The target is the 23S rRNA (pseudouridine1915-N3)-methyltransferase from Candidatus Poseidoniales, an enzyme that methylates ribosomal RNA. The binder is a nanobody of 124 residues. Every structure and every effect on binding described here is computed, read from a structure prediction model's view of the interface; nothing is measured.

Target sequence: MCFLLASKRPPTHGLPSHRFPMIFCFVLGLHQGERFRQSMARVTVHFHGIPKEKAYRELIDMYAKRLKNRGVKIEFHSDKLSINAYVDRLDKLKGTLIFLDEGGELMDSIEFSNRVGRWKMETDETHLAIGPADGWPKAGDTFRRNRLSLSPLTFPHEMASSMLVEQLYRATEILRGSEYHKA

Starting binder sequence: QVQLVESGGGLVQAGGSLKVSCAASGRTSSIYAMAWFRQAPGKEREFVSGILKEYITMYADSVKGRFTISRDNTKNTVSLQMDSLKPEDTAVYYCAASFDRDINPFELEEYDYWGQGTQVTVSS

This is the structural model for those sequences.
């Protein structure tokens, strides 16, 4: 079964809405699976620096492997970037930028999975950024940014990084209906 | 022992696209990090992009958003898709590899194996 009436692609992201009388169609994406448009990598996780502890490097590697075809990418940034240079680089990213911060929005695993599902369906990319080891700039406007929190508890930087990647994997397993998440 | 061979270089107009590839041979199963560096005439060799296994990527600020690195371990290749090319991207592009799981992949001195390079020229 092919398209019957699709004549135009949906509106471009980040632009003022335009009137499109035609029905927006995702049929090609659905019929072609993950090959259509390469929109599968809709979420990118950004880390400042490279995990120094071998155990955290290995955990991130393991979950990164599992996330390969789940629409989640991981990018390391050099720890030679100052905190301000790191934030400036993140601010140049296209799409939505969300900071991981203790004062951010909390949610349980089911709520997070729903959020991840939304991000994967959006036309704009979503960027999740772990802060530098010394935290986000206090003099900046961090409190005005979109922010998520992994927990009200405080964790070492590299543990928080590993936890984020595990929680993204858990969210993708919840979305698939697998038995990985039992609560 | 690993041998790296780059291919896909050439001449392209500004704003155009080009893909360079690097084929690895020898003891390839233990390669942890692969990267692209580039060297323009009279300049030092600089980091462009890196990848740990197939999953974790890194990009220099000058190429972020324009270049995409990928790695296919079944074919032992790493590729760099270069879009929106600028004359400033003109350089010899070198593939590099390391077995070291504790590597700092941004640093040129951390890589033990290097290809011969492929020329990319971007005309205005």
């Amino acid at each position: 079964m092919c398209f019957l009436l699709a004549s135009k692609r949906p509106p471009t992201h980040g632009l003022p809405s335009h009137r499109f009388p035609m029905i927006f169609c995702f049929v090609l994406g659905l019929h072609q699976g993950e090959r259509f448009r390469q929109s599968m990598a809709r979420v990118t996780v950004h880390f400042h620096g490279i995990p120094k502890e071998k155990a955290y490097r290995e955990l991130i590697d393991m979950y990164a492997k599992r996330l390969k075809n789940r629409g989640v990418k991981i990018e390391f940034h050099s720890d030679k970037l100052s905190i301000n240079a790191y934030v400036d680089r993140l601010d140049k990213l296209k799409g939505t930028l969300i900071f991981l911060d203790e004062g951010g929005e909390l949610m349980d695993s089911i709520e997070f999975s729903n959020r991840v599902g939304r991000w994967k369906m959006e036309t704009d990319e979503t960027h999740l950024a772990i802060g530098p080891a010394d935290g986000w700039p206090k003099a900046g406007d961090t409190f005005r940014r979109n922010r998520l929190s992994l927990s009200p508890l405080t964790f070492p930087h590299e543990m928080a990084s590993s936890m984020l990647v595990e929680q993204l994997y858990r969210a993708t397993e919840i979305l698939r209906g697998s038995e990985y998440h039992k609560a | 022992q690993v041998q790296l061979v780059e291919s896909g270089g050439g001449l392209v107009q500004a704003g155009g696209s080009l893909k360079v590839s690097c084929a690895a041979s020898g003891r390839t199963s233990s390669i942890y990090a692969m990267a692209w560096f580039r060297q323009a005439p009279g300049k030092e060799r600089e980091f462009v992009s890196g990848i740990l296994k197939e999953y974790i990527t890194m990009y220099a600020d000058s190429v972020k958003g324009r270049f995409t690195i990928s790695r296919d371990n079944t074919k032992n290749t790493v590729s760099l898709q270069m879009d929106s090319l600028k004359p400033e991207d003109t350089a010899v592009y070198y593939c590099a590899a390391s077995f070291d799981r504790d590597i700092n992949p941004f640093e040129l001195e951390e890589y033990d194996y290097w290809g011969q390079g492929t020329q990319v020229t971007v005309s205005s």

Numbering runs sequentially along each chain, so the nanobody numbers do not follow an antibody scheme.

The site poses a mixed chemical problem. A target helix presents Lys54, Arg57, Glu58, Asp61 and Lys65, with both signs of charge close together. Beside it lies a greasier strip: Ile74 and Phe76 on a strand, Ala64 on the helix and Ile50 in a loop. A binder has to cover the greasy strip while finding partners for the charges.

The starting nanobody addresses both. In CDR2, Leu52, Ile56 and Met58 lie against the target's Phe76, and Thr57 pairs backbone to backbone with Ile74 and Phe76. In CDR3, Arg101 forms a salt bridge with the target's Asp61, Glu107 forms one with Lys80, and Pro105 and Phe106 cover Ile50. This design is the first template.

## Trial 1: Phe106 to Trp

The replacement is at Phe106 in CDR3, whose ring rests on the target's Ile50, His77 and Ser78. Per the model, Phe106 to Trp probably lowers affinity for the target, and by a wide margin. The variant gets no reliable placement, so no new contacts can be read. Trp is aromatic too, so its larger size is the likelier problem. The template stays as it is.

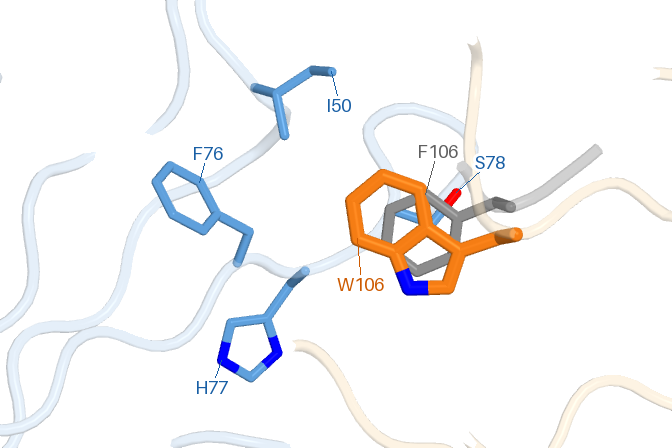
Close-up of Phe106 to Trp, with the old side chain in gray, the new one in orange and the target's Ile50, Phe76, His77 and Ser78 in blue. The close-ups each come from a single predicted structure, whose polar contacts are dashed; some don't hold up in repeat predictions, and the text doesn't count them.

## Trial 2: Ile56 to Trp with Asn104 to Leu

Ile56, in CDR2, sits against the target's Ala64, Ile74 and Phe76. Asn104, in CDR3, makes only a marginal contact with Ile50. Introducing both replacements will, by the model's estimate, lower binding to the target severely. The pose is too uncertain to yield contacts. Trp is much bulkier than Ile and may not fit where Ile56 does, but the pair is tested together and the fault cannot be assigned. The template is unchanged.

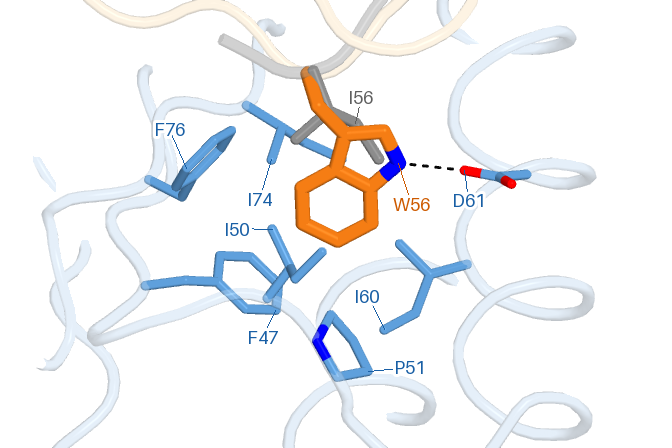
Close-up of Ile56 to Trp, with the target's Ile60, Asp61, Ile74 and Phe76 among the residues drawn.

## Trial 3: Tyr59 to Lys with Asp102 to Phe

Tyr59, at the end of CDR2, packs against the target's Glu75, and its backbone hydrogen-bonds to Arg89. Asp102, in CDR3, only grazes Arg57. The double variant, set against the template, is a stronger binder of the target in the prediction, by a plain margin. Phe102 now covers Lys54, Arg57 and Glu58, and the binder's Phe106 also reaches Phe76. Lys59 keeps Glu75 but loses the backbone bond to Arg89. Binder Lys64 loses its packing and salt bridge with Glu75, and Arg101 its backbone bond to Arg57. The broad new surface of Phe102 may outweigh these losses, though this pair alone cannot prove it. The double variant becomes the template.

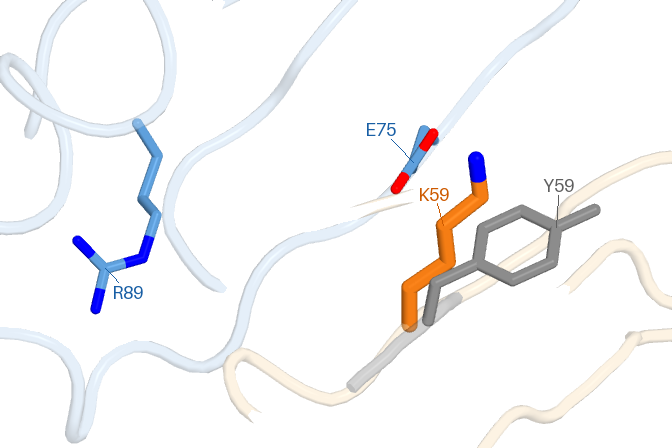
Close-up of Tyr59 to Lys beside the target's Glu75 and Arg89.

## Trial 4: Phe102 to Pro with Pro105 to Leu

Both positions are in CDR3: Phe102 covers the target's Lys54, Arg57 and Glu58, and Pro105 rests on Ile50. Predicted binding of this binder to the target, given the two replacements, drops steeply. No trustworthy pose emerges. Pro102 lacks the aromatic ring that spans three target residues, a plausible cause, but the change at 105 may contribute as much. The template stands.

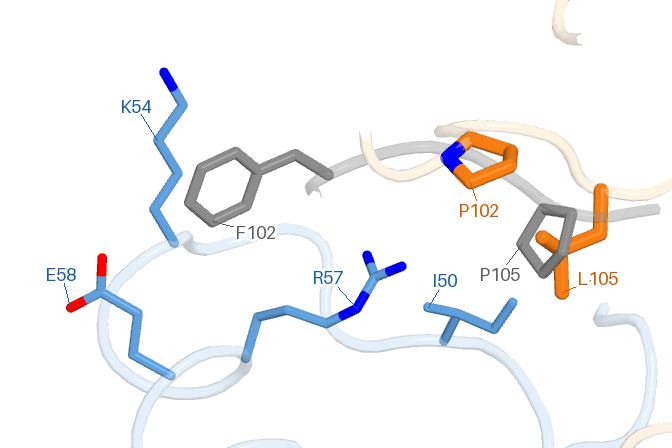
Phe102 to Pro and Pro105 to Leu, laid onto the earlier design's pose, near the target's Ile50, Lys54, Arg57 and Glu58.

## Trial 5: Lys59 to Tyr

This replacement restores the starting residue at position 59, with Phe102 still in place. Lys59 packs on the target's Glu75. When Lys59 to Tyr is introduced into the template, predicted binding to the target improves plainly. Tyr59 keeps Glu75 and regains the backbone hydrogen bond to Arg89, while binder Lys64 recovers its packing and salt bridge with Glu75. Those recovered contacts are the likely reason.

The result also clarifies Trial 3. The new template differs from the starting design only by Asp102 to Phe, so that replacement is favorable by itself in the model.

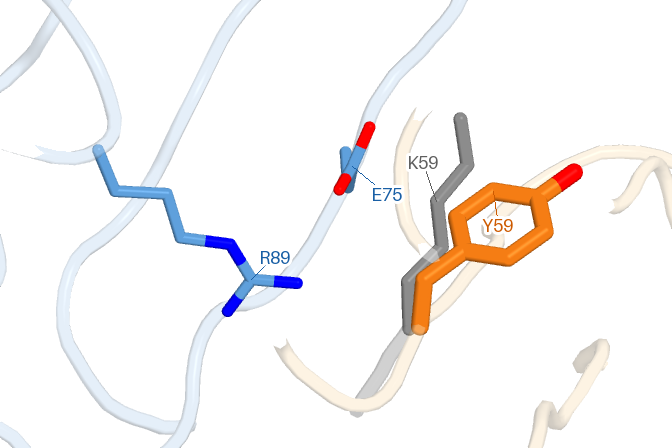
Close-up of Lys59 to Tyr beside the target's Glu75 and Arg89.

## Trial 6: Tyr55 to Thr with Phe102 to Val

Tyr55, in CDR2, lies on the target's Ala64 and Lys65; Phe102 covers Lys54, Arg57 and Glu58. Per the model, this pair of replacements probably lowers affinity for the target by a large amount. The variant's placement is unreliable, so its contacts stay unknown. Both positions trade an aromatic ring for a small side chain, which may cost contact surface, but their shares cannot be separated. The template is kept.

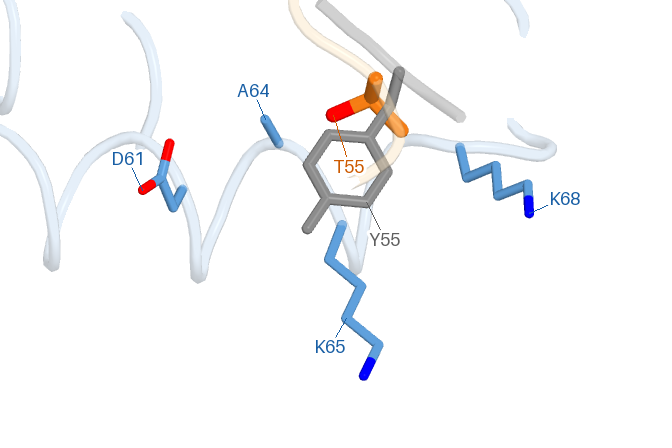
Close-up of Tyr55 to Thr, with the target's Asp61, Ala64, Lys65 and Lys68.

## Trial 7: Tyr32 to His with Phe102 to Leu

Tyr32, in CDR1, packs on the target's Asp61 and hydrogen-bonds to it. Phe102 still spans Lys54, Arg57 and Glu58. Introducing the two replacements will, in the prediction, lower binding to the target greatly. His32 scarcely meets Asp61, and Leu102 retains only a faint contact with Arg57. Two smaller side chains leaving two contacts thinner is a reasonable explanation, with the blame undivided. The template remains.

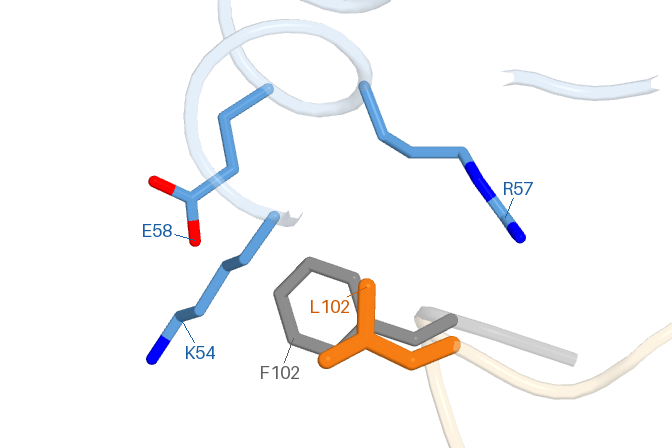
Close-up of Phe102 to Leu near the target's Lys54, Arg57 and Glu58.

## Trial 8: Leu52 to Thr

Leu52, in CDR2, packs on the target's Phe76. The Leu52 to Thr variant, set against the template, is a stronger binder of the target by the model's reckoning, again by a plain margin. Thr52 itself holds no lasting contact. Nearby, the binder's Glu54 gives up its salt bridge with Lys68 and settles against the target's Asp61 and Lys65, while Tyr55 leaves Ala64 and Lys65 and keeps to Lys68. More contacts vanish than appear, so the contact list does not explain the gain. The variant becomes the template.

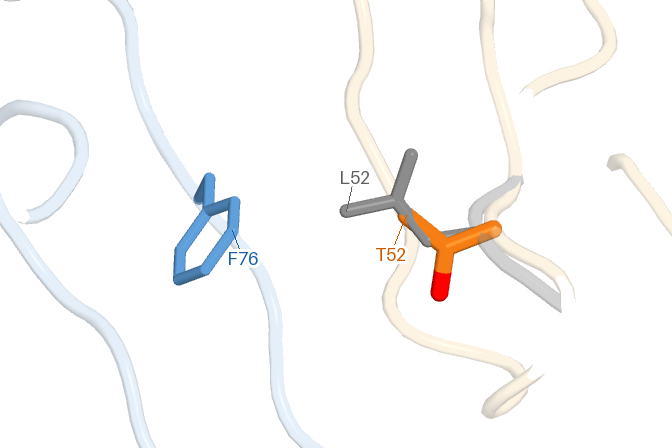
Close-up of Leu52 to Thr beside the target's Phe76.

## Trial 9: Asn104 to Thr

Asn104, in CDR3, touches the target's Ile50 only marginally. Predicted binding of this binder to the target, given Asn104 to Thr, drops, plainly but not drastically. Thr104 has no lasting contact. So slight a loss of contact does not account for the result, and the cause stays open. The template is unchanged.

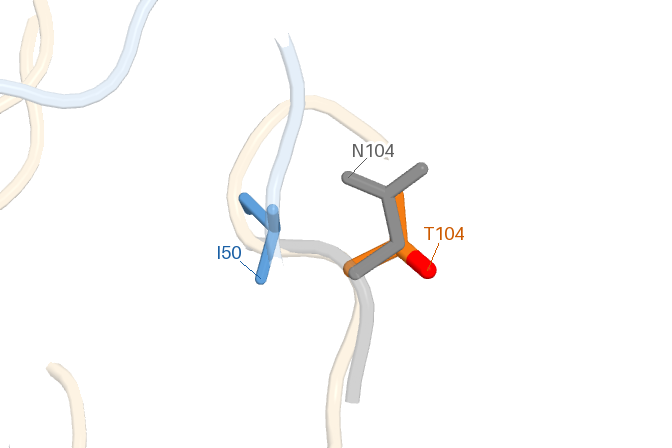
Close-up of Asn104 to Thr beside the target's Ile50.

## Trial 10: Tyr55 to Leu with Phe102 to Ile

In the current template Tyr55 packs on the target's Lys68, and Phe102 on Lys54, Arg57 and Glu58. When both replacements are introduced, predicted binding to the target declines sharply. The model cannot settle on a pose. Leu and Ile are greasy but not aromatic, which suggests that greasiness alone does not replace the two rings. Which loss matters more is unresolved. The template holds.

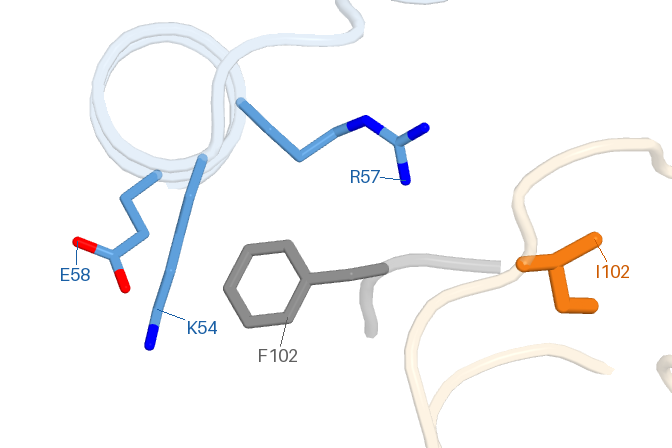
Phe102 to Ile, laid onto the earlier design's pose, near the target's Lys54, Arg57 and Glu58.

## Trial 11: Tyr55 to Arg

Here position 55 changes alone; its Tyr packs on the target's Lys68. Per the model, Tyr55 to Arg probably lowers affinity for the target, by a wide margin. No dependable contacts can be reported. Arg gives up the aromatic ring and brings a positive charge toward a positively charged Lys, a likely source of trouble. The template stays.

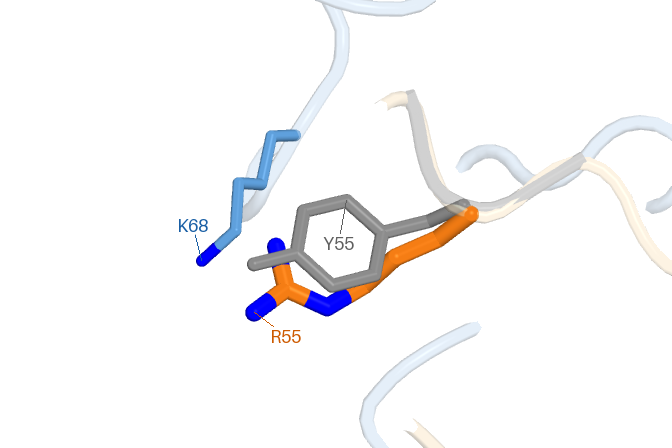
Tyr55 to Arg, laid onto the earlier design's pose, beside the target's Lys68.

## Trial 12: Phe106 to Gln

Phe106 now covers the target's Ile50, Phe76, His77 and Ser78. Introducing Phe106 to Gln will, the model expects, lower binding to the target heavily. The pose is again unreliable. Gln offers a polar amide where an aromatic ring had covered Ile50 and Phe76, a probable mismatch. The template is retained.

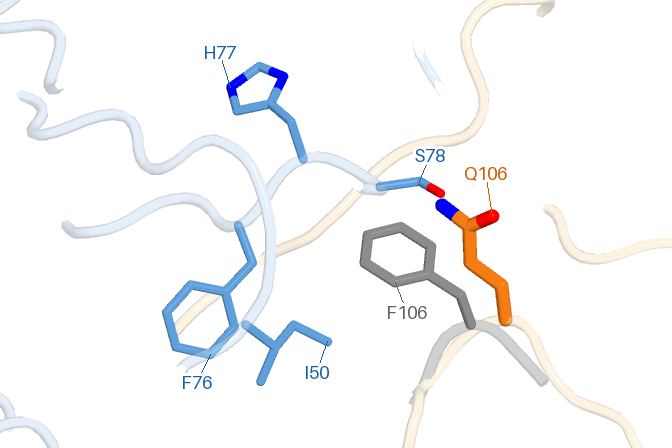
Phe106 to Gln, laid onto the earlier design's pose, near the target's Ile50, Phe76, His77 and Ser78.

## Trial 13: Pro105 to Val

Pro105, in CDR3, packs on the target's Ile50. The Pro105 to Val variant, set against the template, is predicted to be a much weaker binder of the target. Val105 only skims Ile50. Val is greasy as well, so the loss more likely reflects the rigidity that Pro gives the loop. The template does not change.

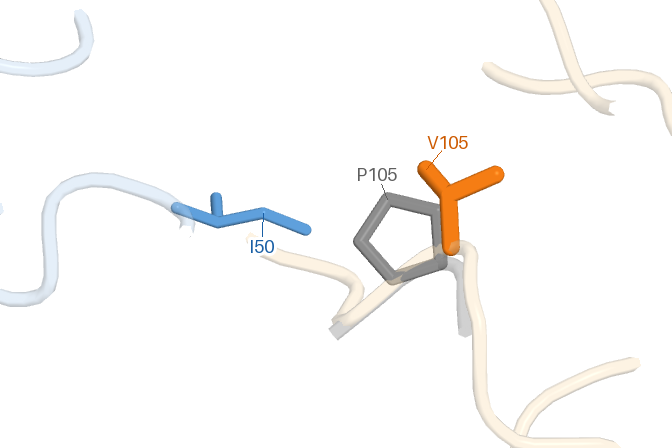
Close-up of Pro105 to Val beside the target's Ile50.

## Trial 14: Pro105 to Ile

The same Pro, in the same contact with the target's Ile50, is replaced by a larger greasy residue. Predicted binding of this binder to the target, given Pro105 to Ile, drops by a large amount. Ile105 makes only glancing contact with Ile50 and Arg57. Added bulk does not make up for Pro, which again fits a role for its rigid ring. The template stands.

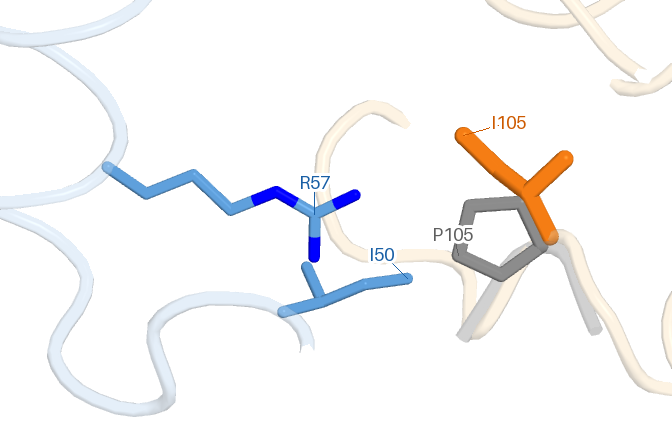
Close-up of Pro105 to Ile near the target's Ile50 and Arg57.

## Trial 15: Phe102 to Leu

This replacement tests Leu at position 102 alone, where Phe spans the target's Lys54, Arg57 and Glu58. When Phe102 to Leu is introduced into the template, predicted binding to the target declines, plainly rather than drastically. Leu102 keeps Lys54 and Arg57 but loses Glu58. The smaller, non-aromatic side chain probably covers less of the helix. The template is kept.

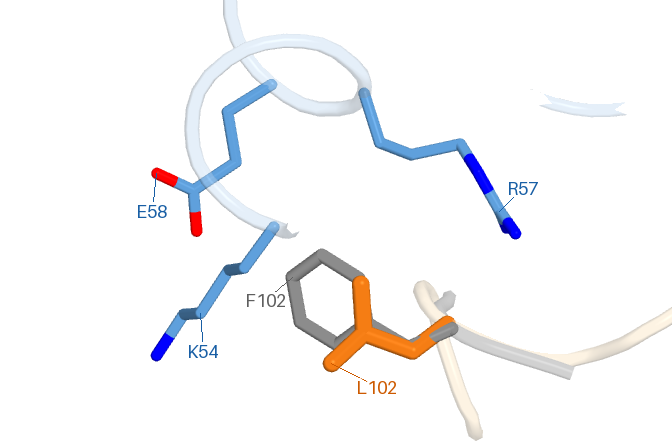
Close-up of Phe102 to Leu near the target's Lys54, Arg57 and Glu58.

## Trial 16: Met58 to Leu with Leu108 to Glu

Met58, in CDR2, packs on the target's Phe76; Leu108, in CDR3, has no lasting target contact. Per the model, this pair probably lowers affinity for the target severely. No firm pose is available. Met to Leu is a mild change, whereas Leu to Glu introduces a charge, so the latter is the more suspect, without proof. The template remains.

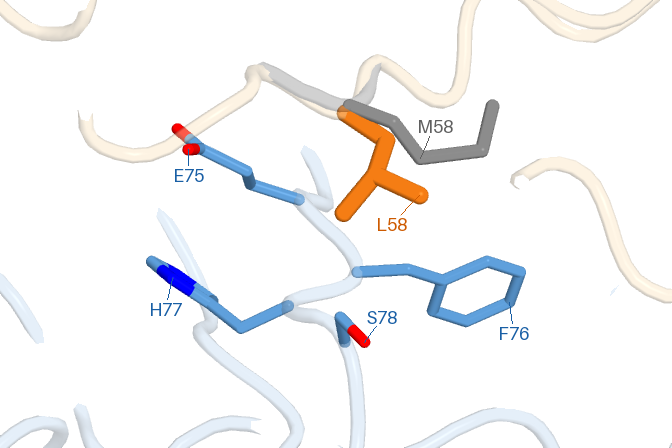
Met58 to Leu, laid onto the earlier design's pose, near the target's Glu75, Phe76, His77 and Ser78.

## Trial 17: Tyr59 to Gly with Phe106 to Leu

Tyr59 packs on the target's Glu75 and bonds through its backbone to Arg89; Phe106 covers Ile50, Phe76, His77 and Ser78. Introducing both replacements will, by prediction, lower binding to the target strongly. Contacts cannot be read from the uncertain pose. Gly has no side chain to offer Glu75, and Leu no aromatic ring, so either could be responsible. The template is unchanged.

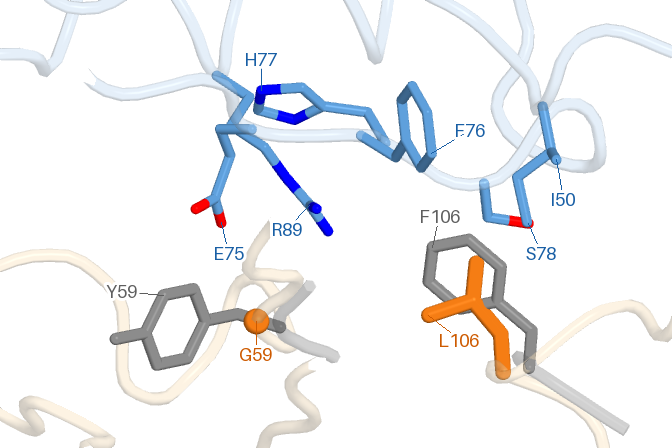
Close-up of Phe106 to Leu and Tyr59 to Gly, with the target's Ile50, Glu75, Phe76, His77, Ser78 and Arg89.

## Trial 18: Pro105 to Leu

Leu now replaces Pro105 by itself, at the contact with the target's Ile50. The Pro105 to Leu variant, set against the template, is a far weaker binder of the target in the model. Its pose is not dependable. Like Val and Ile, Leu is greasy but lacks Pro's rigid ring, the likeliest common factor. The template stays in place.

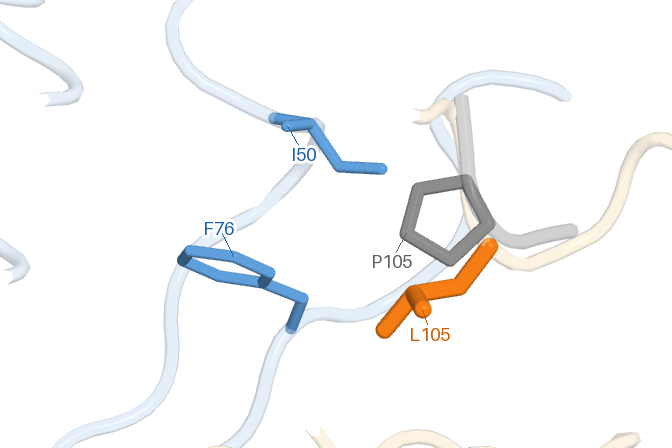
Pro105 to Leu, laid onto the earlier design's pose, near the target's Ile50 and Phe76.

## The best design

The best design is the one from Trial 8. It differs from the starting nanobody by Leu52 to Thr and Asp102 to Phe, and it is predicted to bind far better than that start.

Final binder sequence: QVQLVESGGGLVQAGGSLKVSCAASGRTSSIYAMAWFRQAPGKEREFVSGITKEYITMYADSVKGRFTISRDNTKNTVSLQMDSLKPEDTAVYYCAASFDRFINPFELEEYDYWGQGTQVTVSS

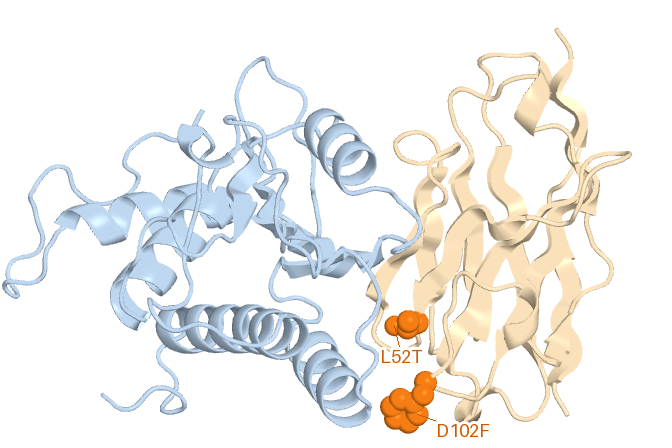
The whole final complex, with the target in pale blue, the binder in pale orange, and the side chains that differ from the start, Thr52 and Phe102, as orange spheres.

## What this target wants from a binder

The predictions favor an aromatic residue at binder position 102, over the target's Lys54, Arg57 and Glu58. Phe does better than Asp there, and Leu alone is worse; Pro, Val and Ile fail only alongside other changes, so their verdicts are less certain.

Position 106 favors Phe over the target's Ile50 and Phe76. Trp and Gln each cost much alone, while Leu is tested only with a second change. Position 105 favors Pro: Val, Ile and Leu all fail singly, so a greasy side chain is not enough.

In CDR2, Tyr is favored at 55, where Arg is strongly disfavored and Thr and Leu look poor in pairs. Tyr also beats Lys at 59, while Gly there remains unresolved. Thr is favored over Leu at 52 for reasons the contacts do not show, and Asn over Thr at 104 is equally unexplained. Evidence at 32, 56, 58 and 108 comes only from paired replacements, so the cautious course is to leave those residues alone.

The final model also keeps its charge pairs: binder Arg101 with target Asp61, Lys64 with Glu75, Asp61 with Arg89, and Glu107 with Lys80. None is tested directly, but they match the site's mixed charges and seem worth preserving. What the predictions advise against is trading the CDR3 ring or Pro for a merely greasy side chain, or placing a positive charge beside Lys68.